# Fitting a minibinder to a Staphylococcus phage protein

A tyrosine stands out in this site on a Staphylococcus phage protein. It offers a backbone for strand pairing, a ring for packing and a hydroxyl for hydrogen bonding.

Target: MRFNQALVNEYLALVNDVNPIHNKIVPGQLVSQKMLLTISADAYQYCINYIKPILIDENIEFIEQSEHDIIAINDDGEIKIRISLTTKK

Starting binder, 64 residues: MELPKLIRVLELPRGRIAHVFKMTDLKGKTRYDVQIWLGDKIINAYLANSEEEALEYIEEVVAN

The predicted pose of the binder on its target:
Amino acid sequence: MRFNQALVNEYLALVNDVNPIHNKIVPGQLVSQKMLLTISADAYQYCINYIKPILIDENIEFIEQSEHDIIAINDDGEIKIRISLTTKK
Amino acid sequence: MELPKLIRVLELPRGRIAHVFKMTDLKGKTRYDVQIWLGDKIINAYLANSEEEALEYIEEVVAN
């Protein structure tokens, strides 16, 4: 999937973020919140590691490496974001 | 695809701020993304299945 400038601008208006870097770089939270929607678990604590910036129009794939680990990668296999899930005890 | 909707902003002790986003997946299931911010960093995060559960998590964070 790709995140274009129009989607990014809509998200920035929603969260009232005026950081000019987002004319080049997709907001990490926009991507990670979409990654969270791919998880079928009921409720969980999670941690996000933003490893590399995601560029506007970069092709990103979400991969569930395990039931507790989701990554966003590009076409070159570079890991951009990792979400680690922690079940409550 | 719908964007997350910010439904709550709560000021917490020790300079923390809670954001609660309402999200809807493609199957129509509502999820609540709870983010605890300190400055420009998220220090705690939780995905809840109801707004009540999201607020309970925030209370747990405040107690610690």

All structures and binding outcomes here come from computation, not measurement.

That tyrosine is target Tyr46. The binder's fourth strand pairs with it through Ala45, and with target Tyr44 through Leu47. The binder's opening loop and second strand rest on target helices. Below, target residues are marked as such; all others, including a separate Tyr46, are the binder's.

## Round 1

What does Arg31→Met do in the third strand?

Result: Predicted affinity is about the same. Arginine hydrogen-bonds to the backbone of target Ile39 and Ala41, while methionine only grazes that region. Leu47 gains packing on target Leu36, which may compensate. The starting design stays.

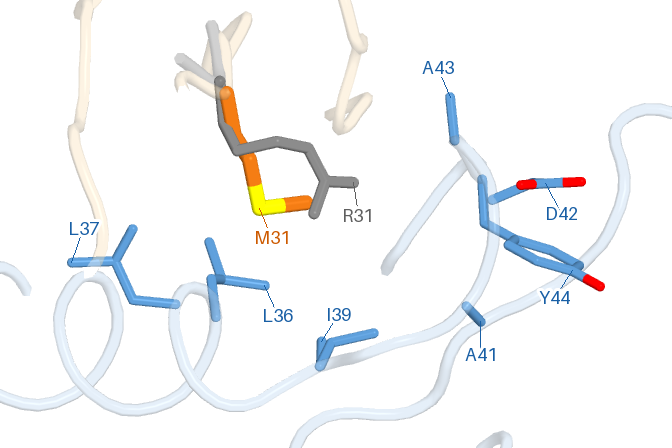
Arg31→Met near target Ile39 and Ala41, with the old side chain gray, the new one orange and target residues blue. Throughout, dashed lines are the polar contacts of just the one model drawn; the text follows the consensus of the predictions, so the two can differ.

## Round 2

How do Pro4→His, Asp33→Lys, Leu47→Met and Asn49→Arg fare together?

Result: The variant scores below the start and is dropped. It cannot be placed reliably on the target. Reversing the charge of Asp33, which hydrogen-bonded to target Gln33 and Tyr46, is one possible cause among several.

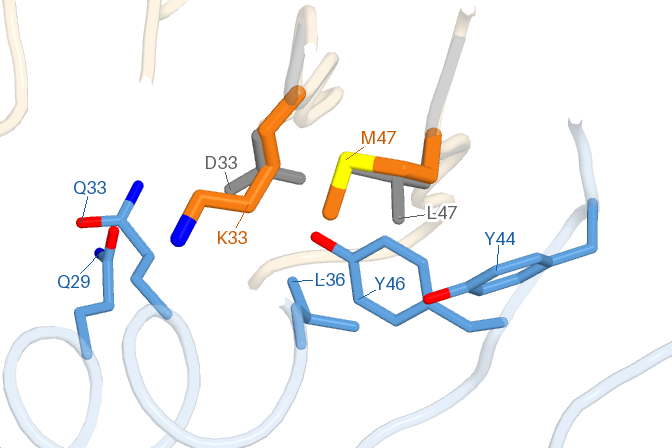
Asp33→Lys and Leu47→Met, laid onto the earlier pose, near target Gln33, Tyr44 and Tyr46.

## Round 3

What follows from Leu47→Val in the fourth strand?

Result: Computed binding goes up, making this the best design so far. Valine keeps the backbone bond to target Tyr44 and extends its packing from target Tyr46 to target Leu36 and Tyr44. Branching near the backbone suits strands and may improve the fit.

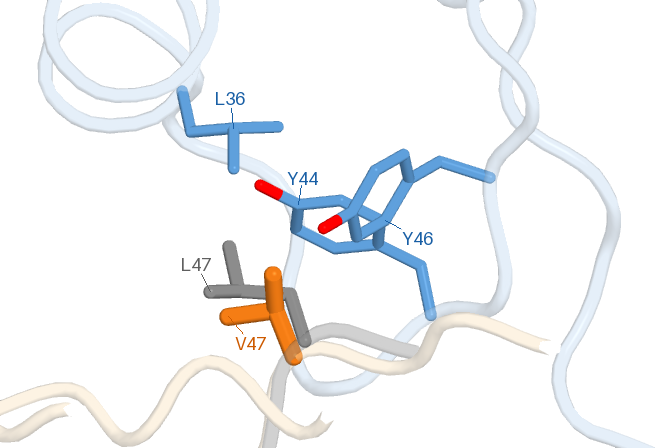
Leu47→Val beside target Leu36, Tyr44 and Tyr46.

## Round 4

How does Ala45→Gln affect the same strand?

Result: It is predicted to weaken binding, so alanine stays. Alanine paired with and packed against target Tyr46, whereas the variant has no dependable placement. A longer side chain may be awkward beside the paired strands.

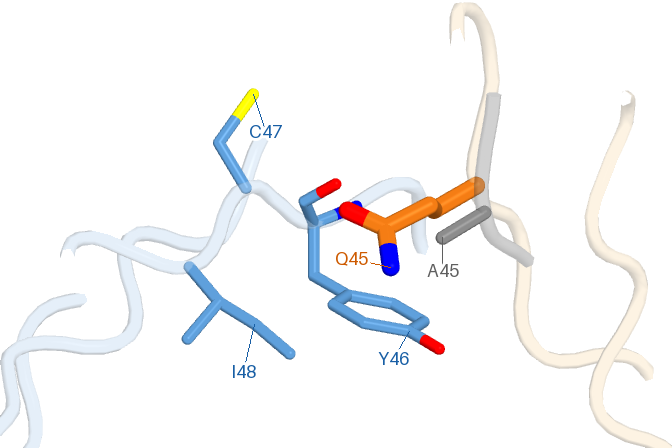
Ala45→Gln near target Tyr46, Cys47 and Ile48.

## Round 5

What happens with Asp25→Leu, Ile42→Val, Tyr46→Ile and Val47→Ile?

Result: Predicted affinity is far lower, and none is kept. The bound arrangement is uncertain. Binder Tyr46 had lain against target Ala43, Tyr44, Gln45 and Lys88, so losing its ring could matter, though no mutation is isolated.

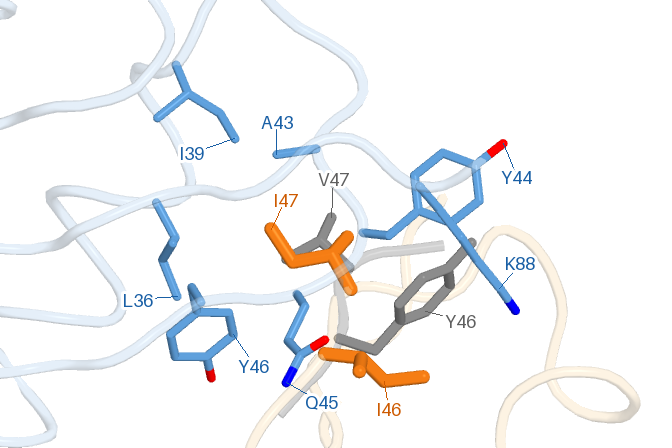
Val47→Ile and Tyr46→Ile near target Leu36, Tyr44, Gln45 and Tyr46.

## Round 6

What does an aromatic ring do in Ala45→Tyr?

Result: Computed binding goes down, and the mutation is discarded. Tyrosine preserves the backbone pairing but packs against target Leu36 and Ile48 instead of target Tyr46. Asp33 loses its hydrogen bonds to target Gln33 and Tyr46, suggesting that the bulk disturbs its neighbors.

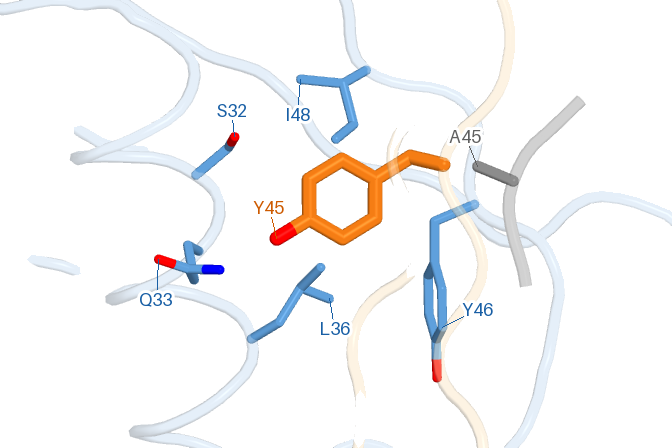
Ala45→Tyr among target Gln33, Leu36, Tyr46 and Ile48.

## Round 7

How does the second strand take Phe21→Asn?

Result: The variant scores about level with the best design so far, which stands. Both side chains merely brush target Gln33, so the ring seems to contribute little in this design.

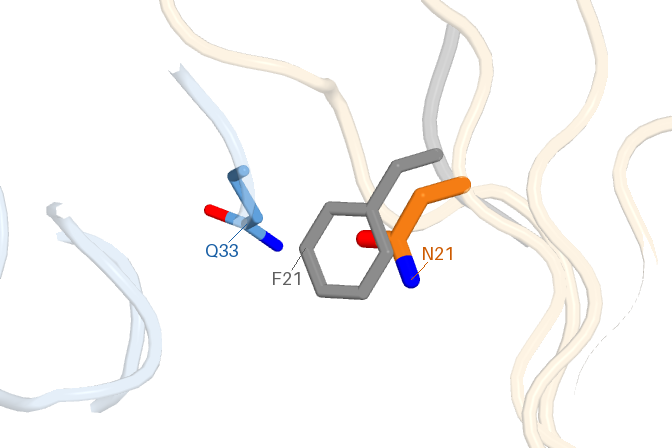
Phe21→Asn beside target Gln33.

## Round 8

What is the joint effect of Arg31→Lys, Gln35→Met, Ile42→Arg and Glu53→Asp?

Result: The set is predicted to strengthen binding, and all four carry forward. Lys31 lies against target Leu37 and bonds to the backbone of target Ile39 rather than Ala41. Met35 replaces a hydrogen bond to target Gln29 with packing, Arg42 reaches target Ile48, and Asp53 remains peripheral. Added packing may explain the gain, but no mutation can claim it alone.

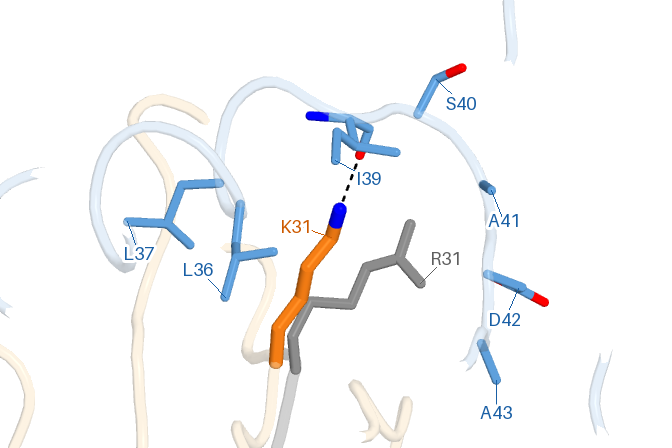
Arg31→Lys near target Leu37, Ile39 and Ala41.

## Round 9

What does the reversal Arg42→Ile do?

Result: Computed binding hardly moves, and Arg42 stays. Isoleucine gives up the contact with target Ile48, which therefore seems inessential to the previous gain.

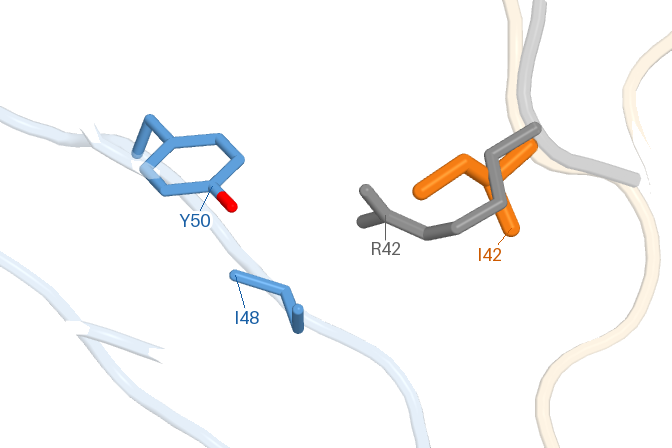
Arg42→Ile near target Ile48 and Tyr50.

## Round 10

Where do Lys31→Arg, Val47→Leu, Asp53→Glu and Ala54→Gly lead?

Result: The variant is less likely to bind, by the model, and is set aside. Arg31 adds hydrogen bonds to the target backbone, but Leu47 lacks valine's packing on target Tyr44, and Lys29 loses its salt bridge to target Asp42. Glycine may also loosen the binder's helix.

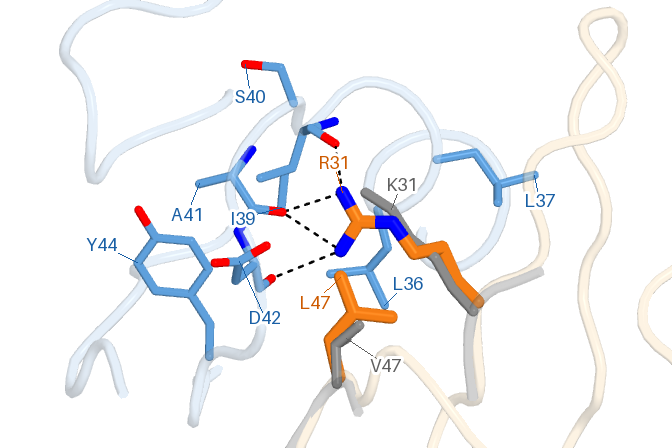
Val47→Leu and Lys31→Arg near target Leu36, Ile39, Asp42 and Tyr44.

## Round 11

What comes of Tyr57→Arg in the binder's helix?

Result: Predicted affinity is lower, so tyrosine remains. A ring resting on target Gln45 gives way to a positive charge near target Lys88, which probably repels it. The Lys29 salt bridge also disappears.

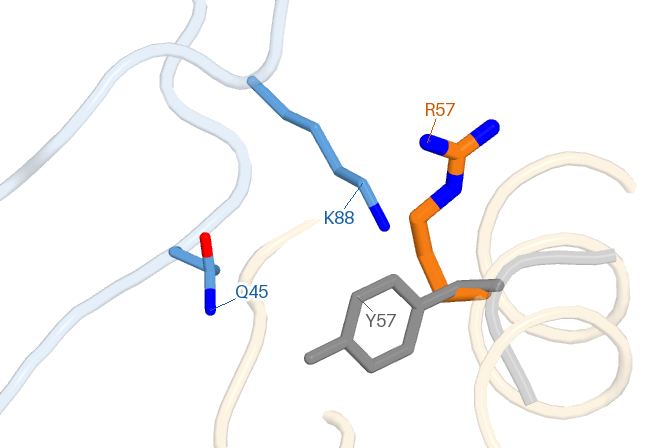
Tyr57→Arg near target Gln45 and Lys88.

## Round 12

How does Ala45→His compare?

Result: It scores below the best design so far and is dropped. Histidine retains both pairing and packing with target Tyr46, while contacts elsewhere come and go, leaving no clear cause. With glutamine and tyrosine also scoring lower, this position appears to prefer a small residue.

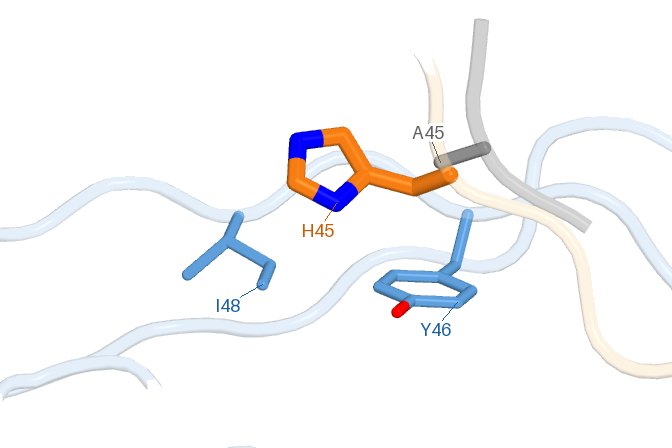
Ala45→His beside target Tyr46 and Ile48.

## Round 13

What do Met35→Leu, Val47→Leu, Asp53→Glu and Val62→Ile do together?

Result: Computed binding goes down sharply, and the set is rejected. Leu35 still meets target Gln29, but packing is lost between residue 47 and target Tyr44, Arg42 and target Ile48, and Tyr57 and target Gln45. These losses do not clearly explain so large a fall.

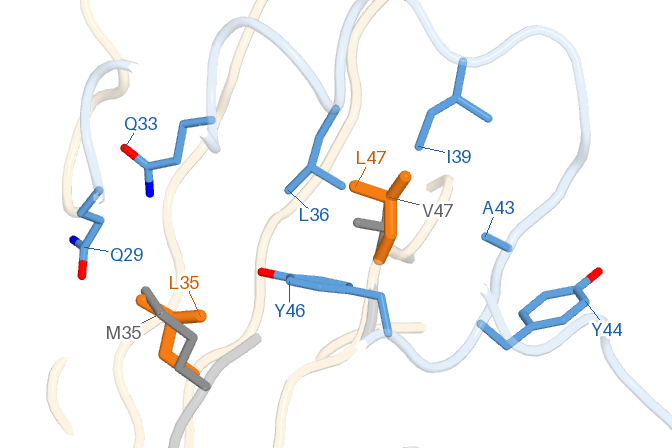
Val47→Leu and Met35→Leu near target Gln29, Leu36, Tyr44 and Tyr46.

## Round 14

How does the design respond to Met23→Ser, Lys29→Tyr, Tyr46→Met and Tyr57→Asn?

Result: By the model it is far less likely to bind, and nothing carries forward. No trustworthy complex emerges. The replaced residues supplied packing on target Gln33 and Leu37, the salt bridge to target Asp42 and rings against target Gln45, so several losses may add up.

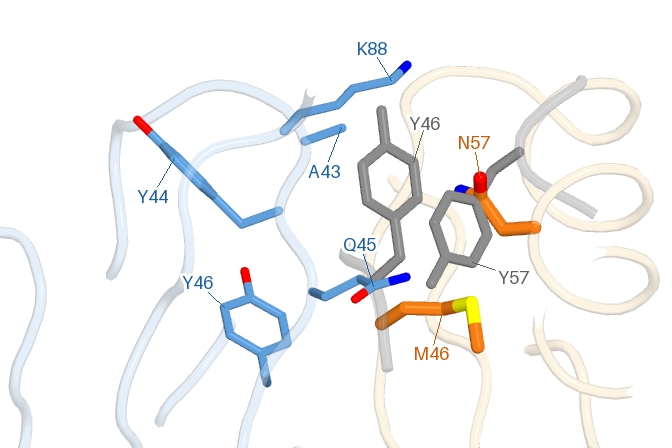
Tyr46→Met and Tyr57→Asn near target Tyr44, Gln45 and Lys88.

## Round 15

What does Pro4→Met do in the opening loop?

Result: The mutation is predicted to weaken binding and is not kept. Methionine holds proline's contact with target Gln33 and adds target Leu37, but Leu3 leaves target Leu7, Glu10 and Tyr11. Proline's rigidity may be what positions that neighbor.

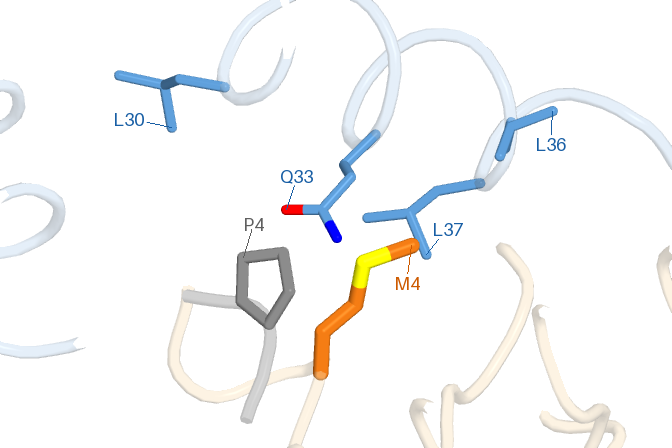
Pro4→Met near target Gln33 and Leu37.

## Round 16

What is the effect of Met23→Thr in the second strand?

Result: Predicted affinity is lower, and methionine stays. It spans target Gln33 and Leu37, whereas threonine reaches only the leucine. A long, flexible side chain probably covers this helix better.

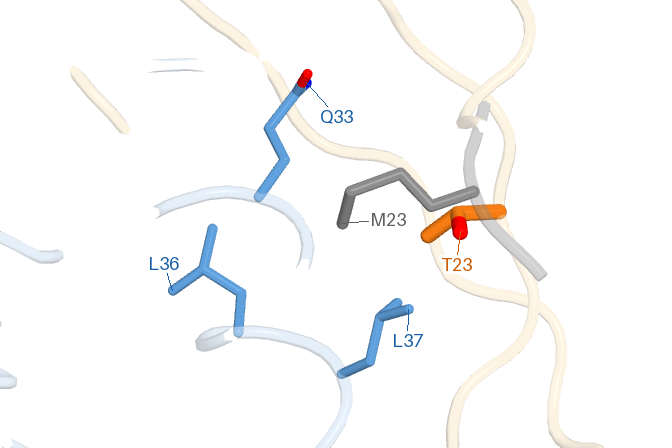
Met23→Thr near target Gln33, Leu36 and Leu37.

## Round 17

How does Pro4→Thr fare?

Result: Computed binding goes down, so proline is retained. Threonine only skims target Gln33, and Leu3 loses the same contacts as in round 15. That repetition supports a role for proline in shaping the loop.

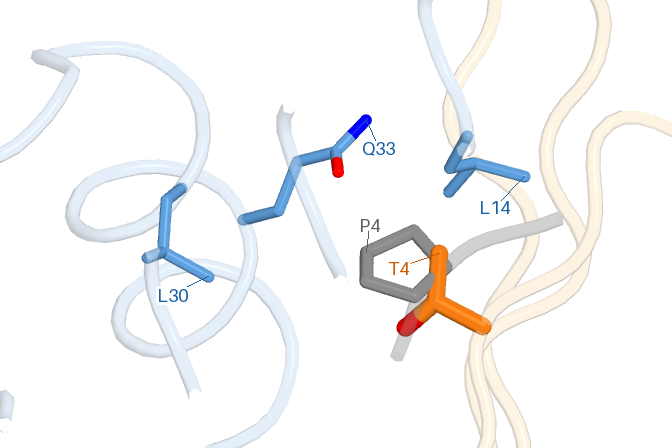
Pro4→Thr near target Leu14, Leu30 and Gln33.

## Round 18

What happens with Met35→Arg in the third strand?

Result: Predicted affinity is higher, and the mutation is kept. Arginine still packs against target Gln29 and adds hydrogen bonds to target Ser32, Tyr46 and Tyr50. Its hydrocarbon stem seems to do methionine's job while its tip engages the cluster of hydroxyls.

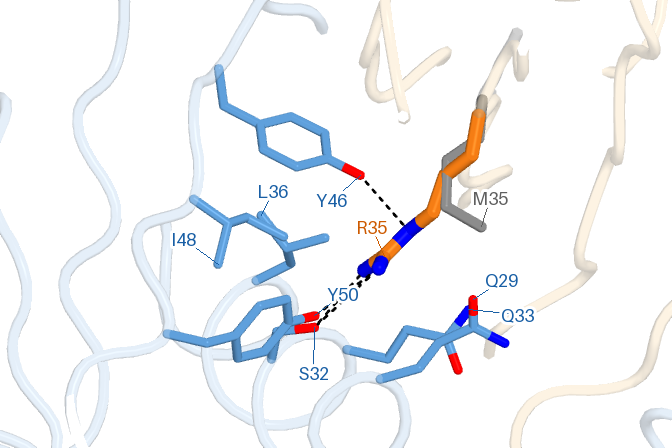
Met35→Arg among target Gln29, Ser32, Tyr46 and Tyr50.

## What this target wants

The best design overall comes from round 18: MELPKLIRVLELPRGRIAHVFKMTDLKGKTKYDVRIWLGDKRINAYVANSEEDALEYIEEVVAN

It carries Arg31→Lys, Gln35→Arg, Ile42→Arg, Leu47→Val and Glu53→Asp. It scores far above the start, and its interface is predicted with confidence.

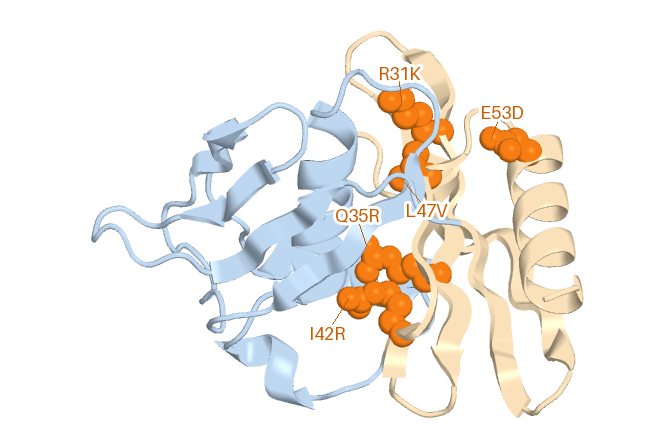
The final complex, with the target pale blue, the binder pale orange and side chains that differ from the start as orange spheres.

The predictions favor a binder strand paired with target Tyr44 and Tyr46, bearing a small alanine at 45 and a compact, branched valine at 47. Alongside it, they favor arginine at 35 reaching the target's hydroxyls, with Asp33 bonding nearby. Against the target helices, they prefer a long nonpolar Met23 and a rigid Pro4 next to Leu3. Tyrosine at 57 suits target Gln45. Binder Tyr46 and the Lys29 salt bridge also look useful, although these residues, like Asp33, change only in groups.

Positions 21, 31 and 42 appear more tolerant. The predictions argue against enlarging Ala45, replacing Pro4, shortening Met23 or placing a positive charge near target Lys88.